A histidine, the only one in the binding site, stood on a helix of the target, a DUF1877 family protein from Micromonosporaceae. A nanobody was modelled against this patch of helices and loops, using CDR2, CDR3 and part of its framework. All structures and effects described here came from computer prediction, and none was measured.

Target sequence: MSILGSLARVSPELLEQLRAPDAQPYAVLSDHETQIDLDRYWDVLRFLLDAGGVPINPMRSGRLYPSVERAWGGPDGDSCLLAVEEARQVSEFLDARPFSDLAIHLRAAGEAPLYGNKQWDRPDIRDRVELLYEEMVQLFRDAADAGECTVFWAA

Starting nanobody: EVQLAESGGGLVEPGGSLRLSCAASGRTFSEYSVGWGRQAPGKQRELVATIYSKGYAVYVDSVKGRFTISRDNAKNTVYLQMNSLKPEDTAVYYCNAFRIDENYDLYWSWGQGTQVTVSS

A model of the two together, with the target as the first chain:
Amino acid sequence: MSILGSLARVSPELLEQLRAPDAQPYAVLSDHETQIDLDRYWDVLRFLLDAGGVPINPMRSGRLYPSVERAWGGPDGDSCLLAVEEARQVSEFLDARPFSDLAIHLRAAGEAPLYGNKQWDRPDIRDRVELLYEEMVQLFRDAADAGECTVFWAA
Amino acid sequence: EVQLAESGGGLVEPGGSLRLSCAASGRTFSEYSVGWGRQAPGKQRELVATIYSKGYAVYVDSVKGRFTISRDNAKNTVYLQMNSLKPEDTAVYYCNAFRIDENYDLYWSWGQGTQVTVSS
């Protein structure tokens, strides 16, 4: 059974709604139009950003936003919320470097204790990771252009 | 919890060489992957070279063939040999160490930086 990652653009207003103690994040986000499916590749993408030196990792930072954790199974749920300026910093990081500068870390991802621990440097898997990376780049570019926040969750 | 201190920066002419050193303190240095990032004025920091705990090294394309990263686990030290330096290499260079544990938690540390200036 796979744990799937999702990444969404949300307005600042929606982010505040998701932070409320009585929020229903799963219901709010389940059909949210501005999201991408990272499939089971979320942790290798998270690793590549860490290894590439991202200043704020959208899939690790913001884990301290507790209002979303209730929808994803309590304290073990992974959810990360980035405010507008944090999402802009991620967009700047992604725009400044090609996937090839991150892909140099794919062999190490296969050796690290990551979810889905695979040979990420195989050409067919690398191509899939690259496609999802490019979707992520576009999501953050669009968020930065629109003054939006982002939400990551894995379920 | 590794603490890192860089040294070896300075002023050098284009085409010249410098060797940076990063001294690590704390336990378990051999378990960390260690690298060098740099930050030019007005730009975000970018990692340019990493040597993994298992000993292999990777480089971004802009430094490949010119920079060599190495480690000496007995001395808890990482080195960056920079050859054929260009004005574009001017930056503050930071040592970085990281590892991910069995619970998927990231541990990392950055040094304070050392200035490298490539100028005629």

Residues were numbered sequentially along each chain, not by an antibody scheme. Each mutant was made from the current lead, initially the starting nanobody, and compared with it.

The mutation p.Thr50His changed a CDR2 threonine that only grazed target His105. It ranked far worse, and no reliable binding pose emerged. The position may have lacked room for a ring.

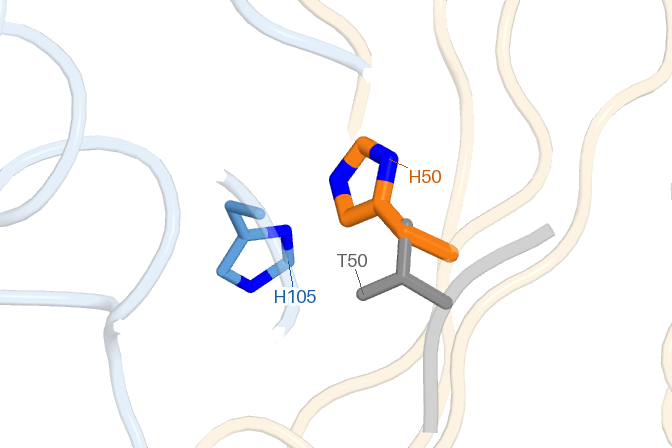
The p.Thr50His mutation beside target His105, with the old side chain gray, the new one orange and the target blue. Dashes in these pictures mark polar contacts in a single prediction; the text goes by what most predictions agree on, which may be fewer bonds.

In CDR3, p.Tyr104Arg replaced a tyrosine that lay against target Pro113 and Leu114 and made a backbone hydrogen bond to Arg60. This was predicted to boost binding, and the mutant became the current lead. The arginine kept the Arg60 and Leu114 contacts and formed a salt bridge with target Asp43. That pairing probably outweighed both the nearby positive charge of target Arg46 and the lost contact between binder Trp108 and target Asp50.

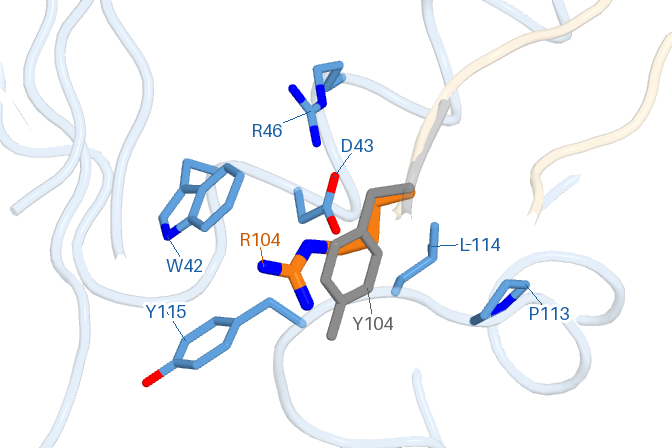
The p.Tyr104Arg mutation among target Trp42, Asp43, Arg46, Pro113, Leu114 and Tyr115.

Next, p.Trp108Arg exchanged that CDR3 tryptophan, which now only brushed target Val54. The mutant ranked higher and was carried forward as the current lead. Arg108 hydrogen-bonded to the backbone of target Asp50, and binder Arg104 no longer sat close to target Arg46. The gain could have come from these changes or from shedding a bulky, poorly engaged ring.

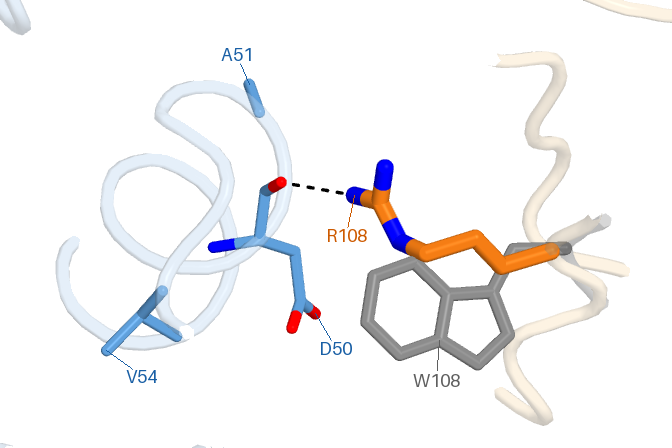
The p.Trp108Arg mutation with target Asp50, Ala51 and Val54.

With p.Asp101Ser, CDR3 lost a charge at the fringe of target Pro113. The ranking hardly moved. Serine was just as peripheral, and the loss of a salt bridge that binder Arg104 made to target Asp76 in the current lead carried no evident cost.

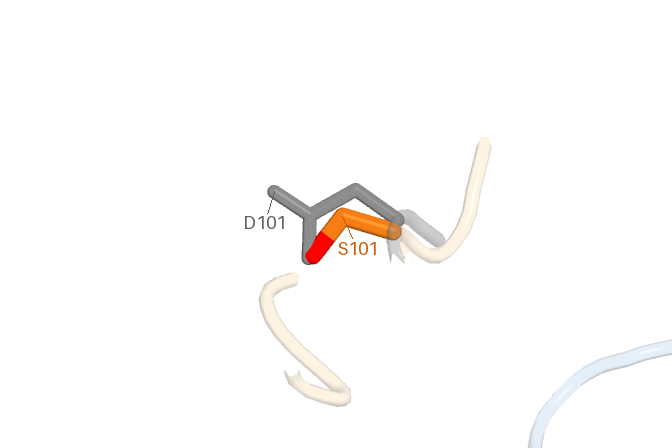
The p.Asp101Ser mutation, with no target residue near enough to draw.

The mutation p.Val58Ile enlarged a CDR2 valine resting on target Ile104. It was expected to hurt. Isoleucine reached target His105 as well, but binder Val60 lost contact with target Asp101, while binder Arg104 lost target Asp76 and approached Arg46. The added bulk may have disturbed the fit elsewhere.

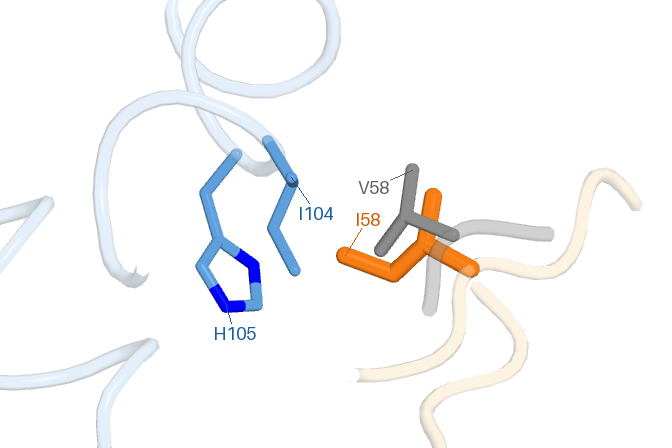
The p.Val58Ile mutation against target Ile104 and His105.

Glu102 of CDR3, changed by p.Glu102Tyr, had only skimmed target Pro113. Predicted binding was essentially unchanged. The tyrosine engaged the proline no further, suggesting a position at the margin of the interface.

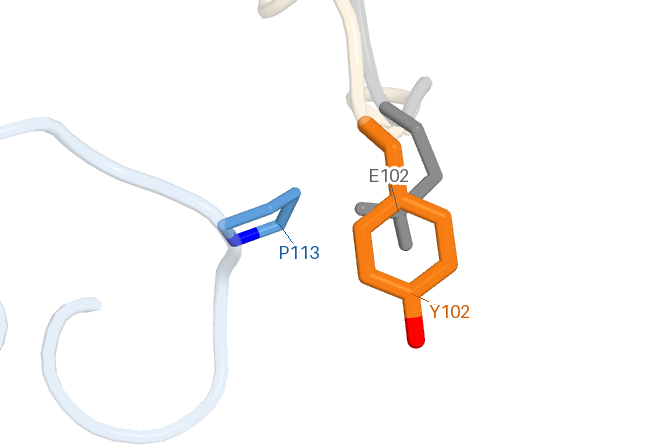
The p.Glu102Tyr mutation near target Pro113.

In CDR2, p.Tyr52Phe removed the hydroxyl from a tyrosine that hydrogen-bonded to target His105 and leaned on Ala108. This mutant ranked lower. Phenylalanine touched both residues but could not form the hydrogen bond, which was the likely reason.

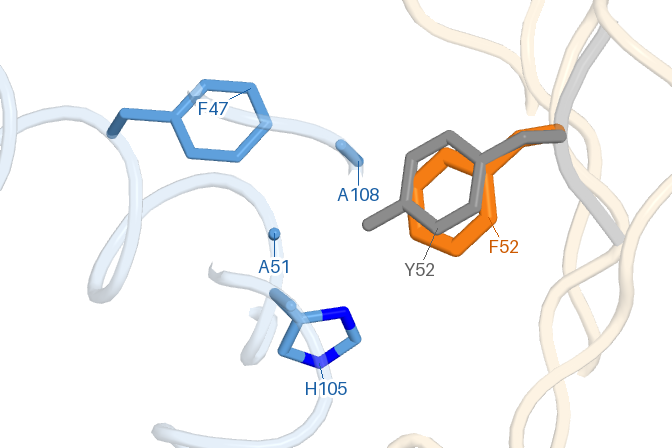
The p.Tyr52Phe mutation with target Phe47, Ala51, His105 and Ala108.

The CDR1 mutation p.Val34Phe replaced a valine with no lasting target contact. It ranked about level with the current lead. The phenylalanine did not engage the target either, and small contact changes elsewhere apparently had little net effect.

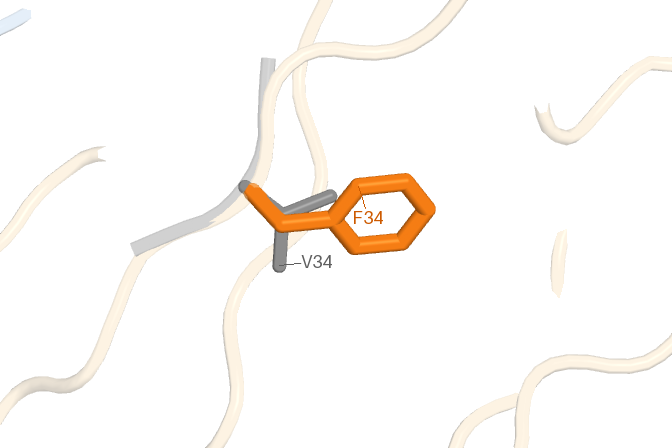
The p.Val34Phe mutation, with no target residue within drawing range.

Back in CDR3, p.Ile100Met altered an isoleucine nestled against target Phe47 and Pro113. It was expected neither to help nor to hurt. Methionine preserved both contacts and extended to Leu114, so another sizeable hydrophobic side chain seemed to serve equally well.

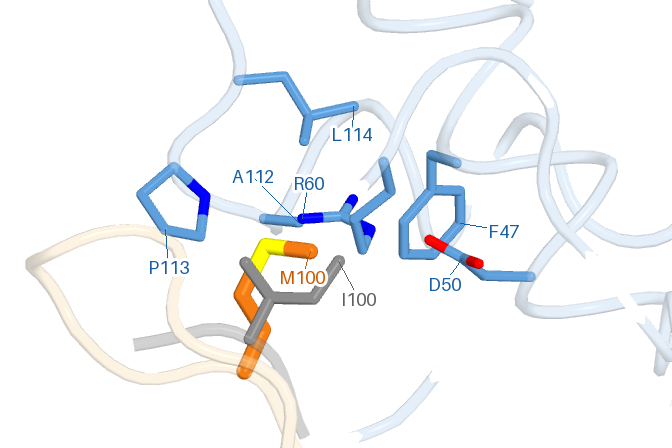
The p.Ile100Met mutation with target residues including Phe47, Pro113 and Leu114.

The same isoleucine, on target Phe47 and Pro113, was replaced in p.Ile100Thr. This was predicted to diminish binding. Threonine held no consistent contact, probably being too short and polar for a patch that isoleucine and methionine both covered.

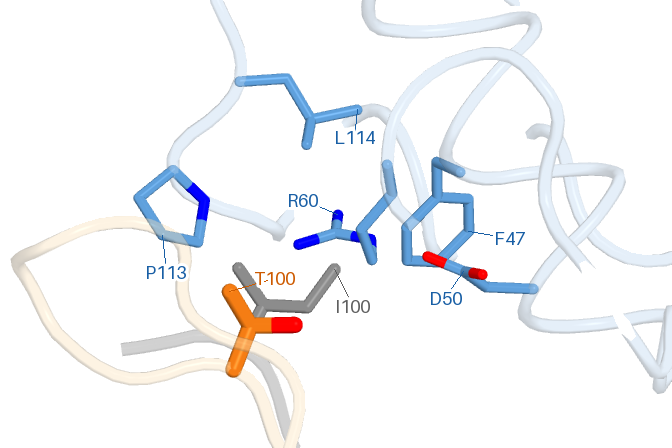
The p.Ile100Thr mutation with target residues including Phe47, Pro113 and Leu114.

The mutation p.Tyr56Phe trimmed a CDR2 tyrosine lying against target Arg107. Little changed in the ranking. Phenylalanine retained that contact and added target Ala108, so this hydroxyl, unlike that of binder Tyr52, appeared dispensable.

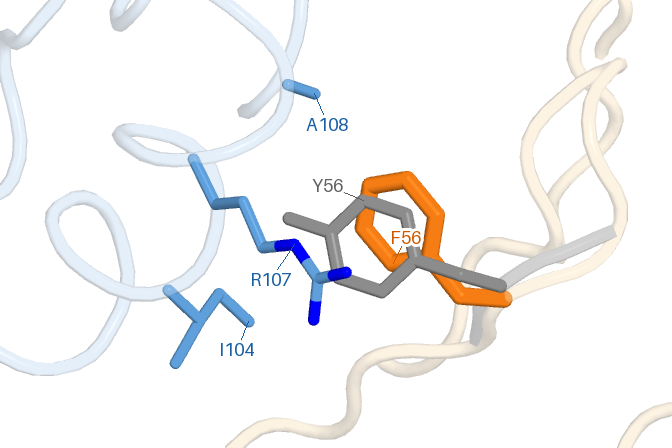
The p.Tyr56Phe mutation beside target Ile104, Arg107 and Ala108.

With p.Thr50Phe, a nonpolar ring replaced the CDR2 threonine that lightly touched target His105. The mutant ranked far lower and could not be placed on the target with confidence. Since histidine had behaved alike, size was a likelier cause than polarity.

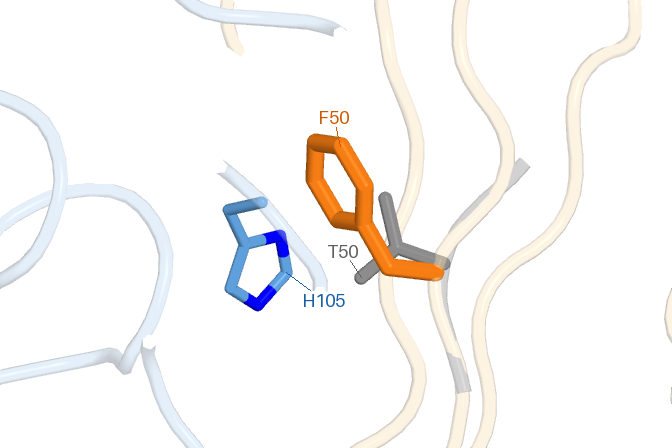
The p.Thr50Phe mutant laid onto the earlier design's pose, with target His105.

In CDR3, p.Phe98Lys put a charge in place of a phenylalanine seated on target Ala51. It was expected to hurt severely. Lysine found no stable partner and the nanobody shifted, separating binder Arg104 from target Asp76 and Tyr115, and binder Arg108 from the target Asp50 backbone. The phenylalanine's nonpolar contact had probably helped hold CDR3 in position.

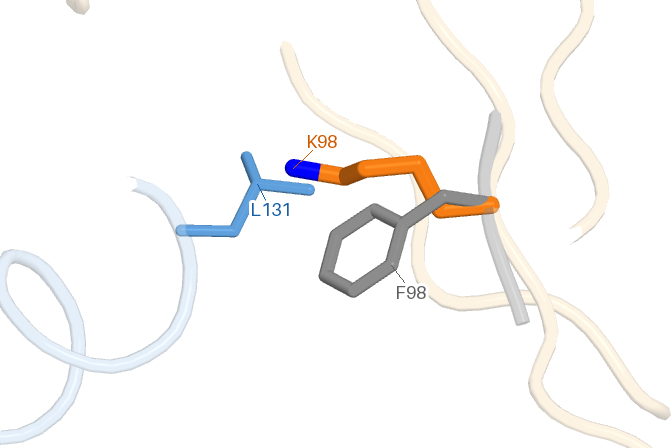
The p.Phe98Lys mutation, with the old binder laid onto the new pose and target Leu131 drawn.

The mutation p.Arg108Gly removed the CDR3 side chain that hydrogen-bonded to the backbone of target Asp50. The two designs ranked about equally. Glycine scarcely reached target Leu64, while binder Glu1 gained a salt bridge to target Arg63 and binder Trp110 met target Gly53. Either these contacts compensated, or the earlier gain at this position owed more to losing tryptophan than to adding arginine.

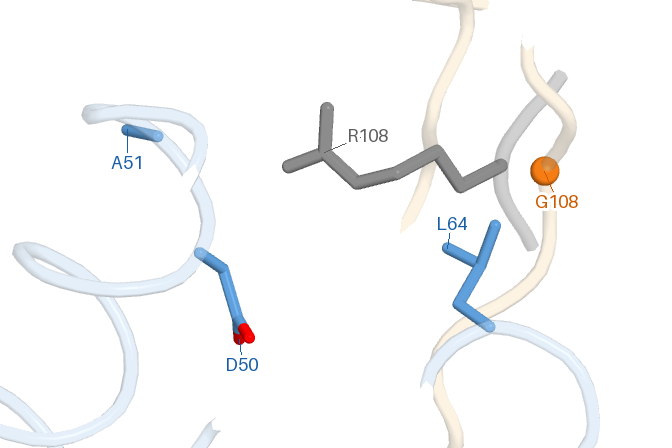
The p.Arg108Gly mutation with target Asp50, Ala51 and Leu64.

Leu106 of CDR3, changed by p.Leu106Lys, had rested on target Asp50 and Arg60. The mutant ranked worse. Lysine kept both contacts and formed a salt bridge with Asp50, but brought its charge close to Arg60, and binder Arg104 lost its bridge to target Asp76. A neutral side chain seemed better suited to lie across two opposite charges.

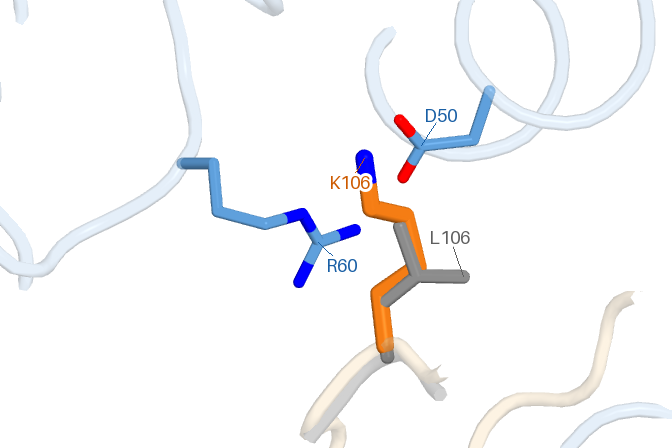
The p.Leu106Lys mutation against target Asp50 and Arg60.

The mutation p.Asp101Asn neutralized the CDR3 aspartate at the edge of target Pro113. Predicted binding stayed much the same. Like serine, asparagine made only glancing contact, and the bridge from binder Arg104 to target Asp76 again disappeared without apparent penalty.

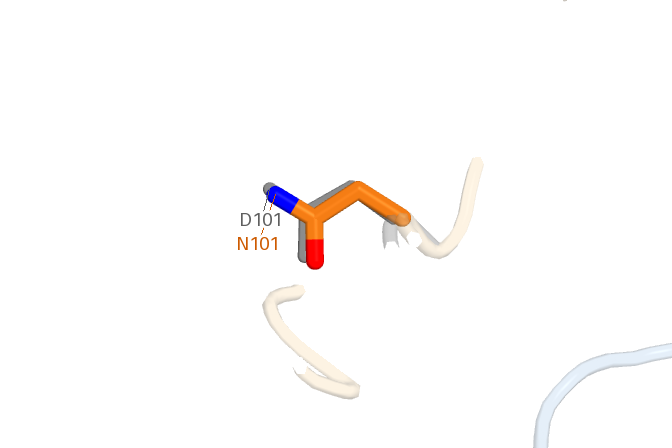
The p.Asp101Asn mutation, with no target residue close enough to show.

The best design overall carried p.Tyr104Arg and p.Trp108Arg. It ranked far higher than the starting nanobody, and its interface was predicted with confidence.

Final nanobody: EVQLAESGGGLVEPGGSLRLSCAASGRTFSEYSVGWGRQAPGKQRELVATIYSKGYAVYVDSVKGRFTISRDNAKNTVYLQMNSLKPEDTAVYYCNAFRIDENRDLYRSWGQGTQVTVSS

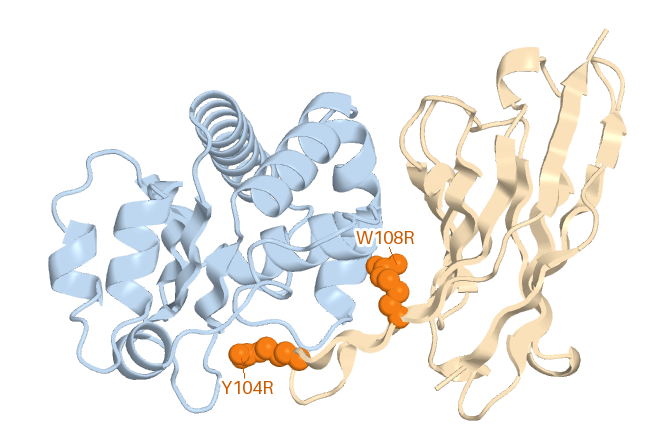
The whole final complex, with the target pale blue, the binder pale orange and the side chains changed by p.Tyr104Arg and p.Trp108Arg as orange spheres.

Taken together, the predictions favored a CDR3 that combined nonpolar packing with a well-placed positive charge. That meant Phe98 on target Ala51, isoleucine or methionine at position 100 on target Phe47 and Pro113, neutral Leu106 across target Asp50 and Arg60, and Arg104 paired with target Asp43. At binder position 108, arginine was preferred to tryptophan, though glycine did about as well as arginine. In CDR2, they favored Tyr52 with its hydrogen bond to target His105, compact Val58 on target Ile104, and the small threonine at position 50.

Binder positions 34, 56, 101 and 102 tolerated the substitutions tried but gained nothing from them. The predictions argued against rings at binder position 50, loss of the hydroxyl at 52, extra bulk at 58, a short polar residue at 100, and lysine at 98 or 106.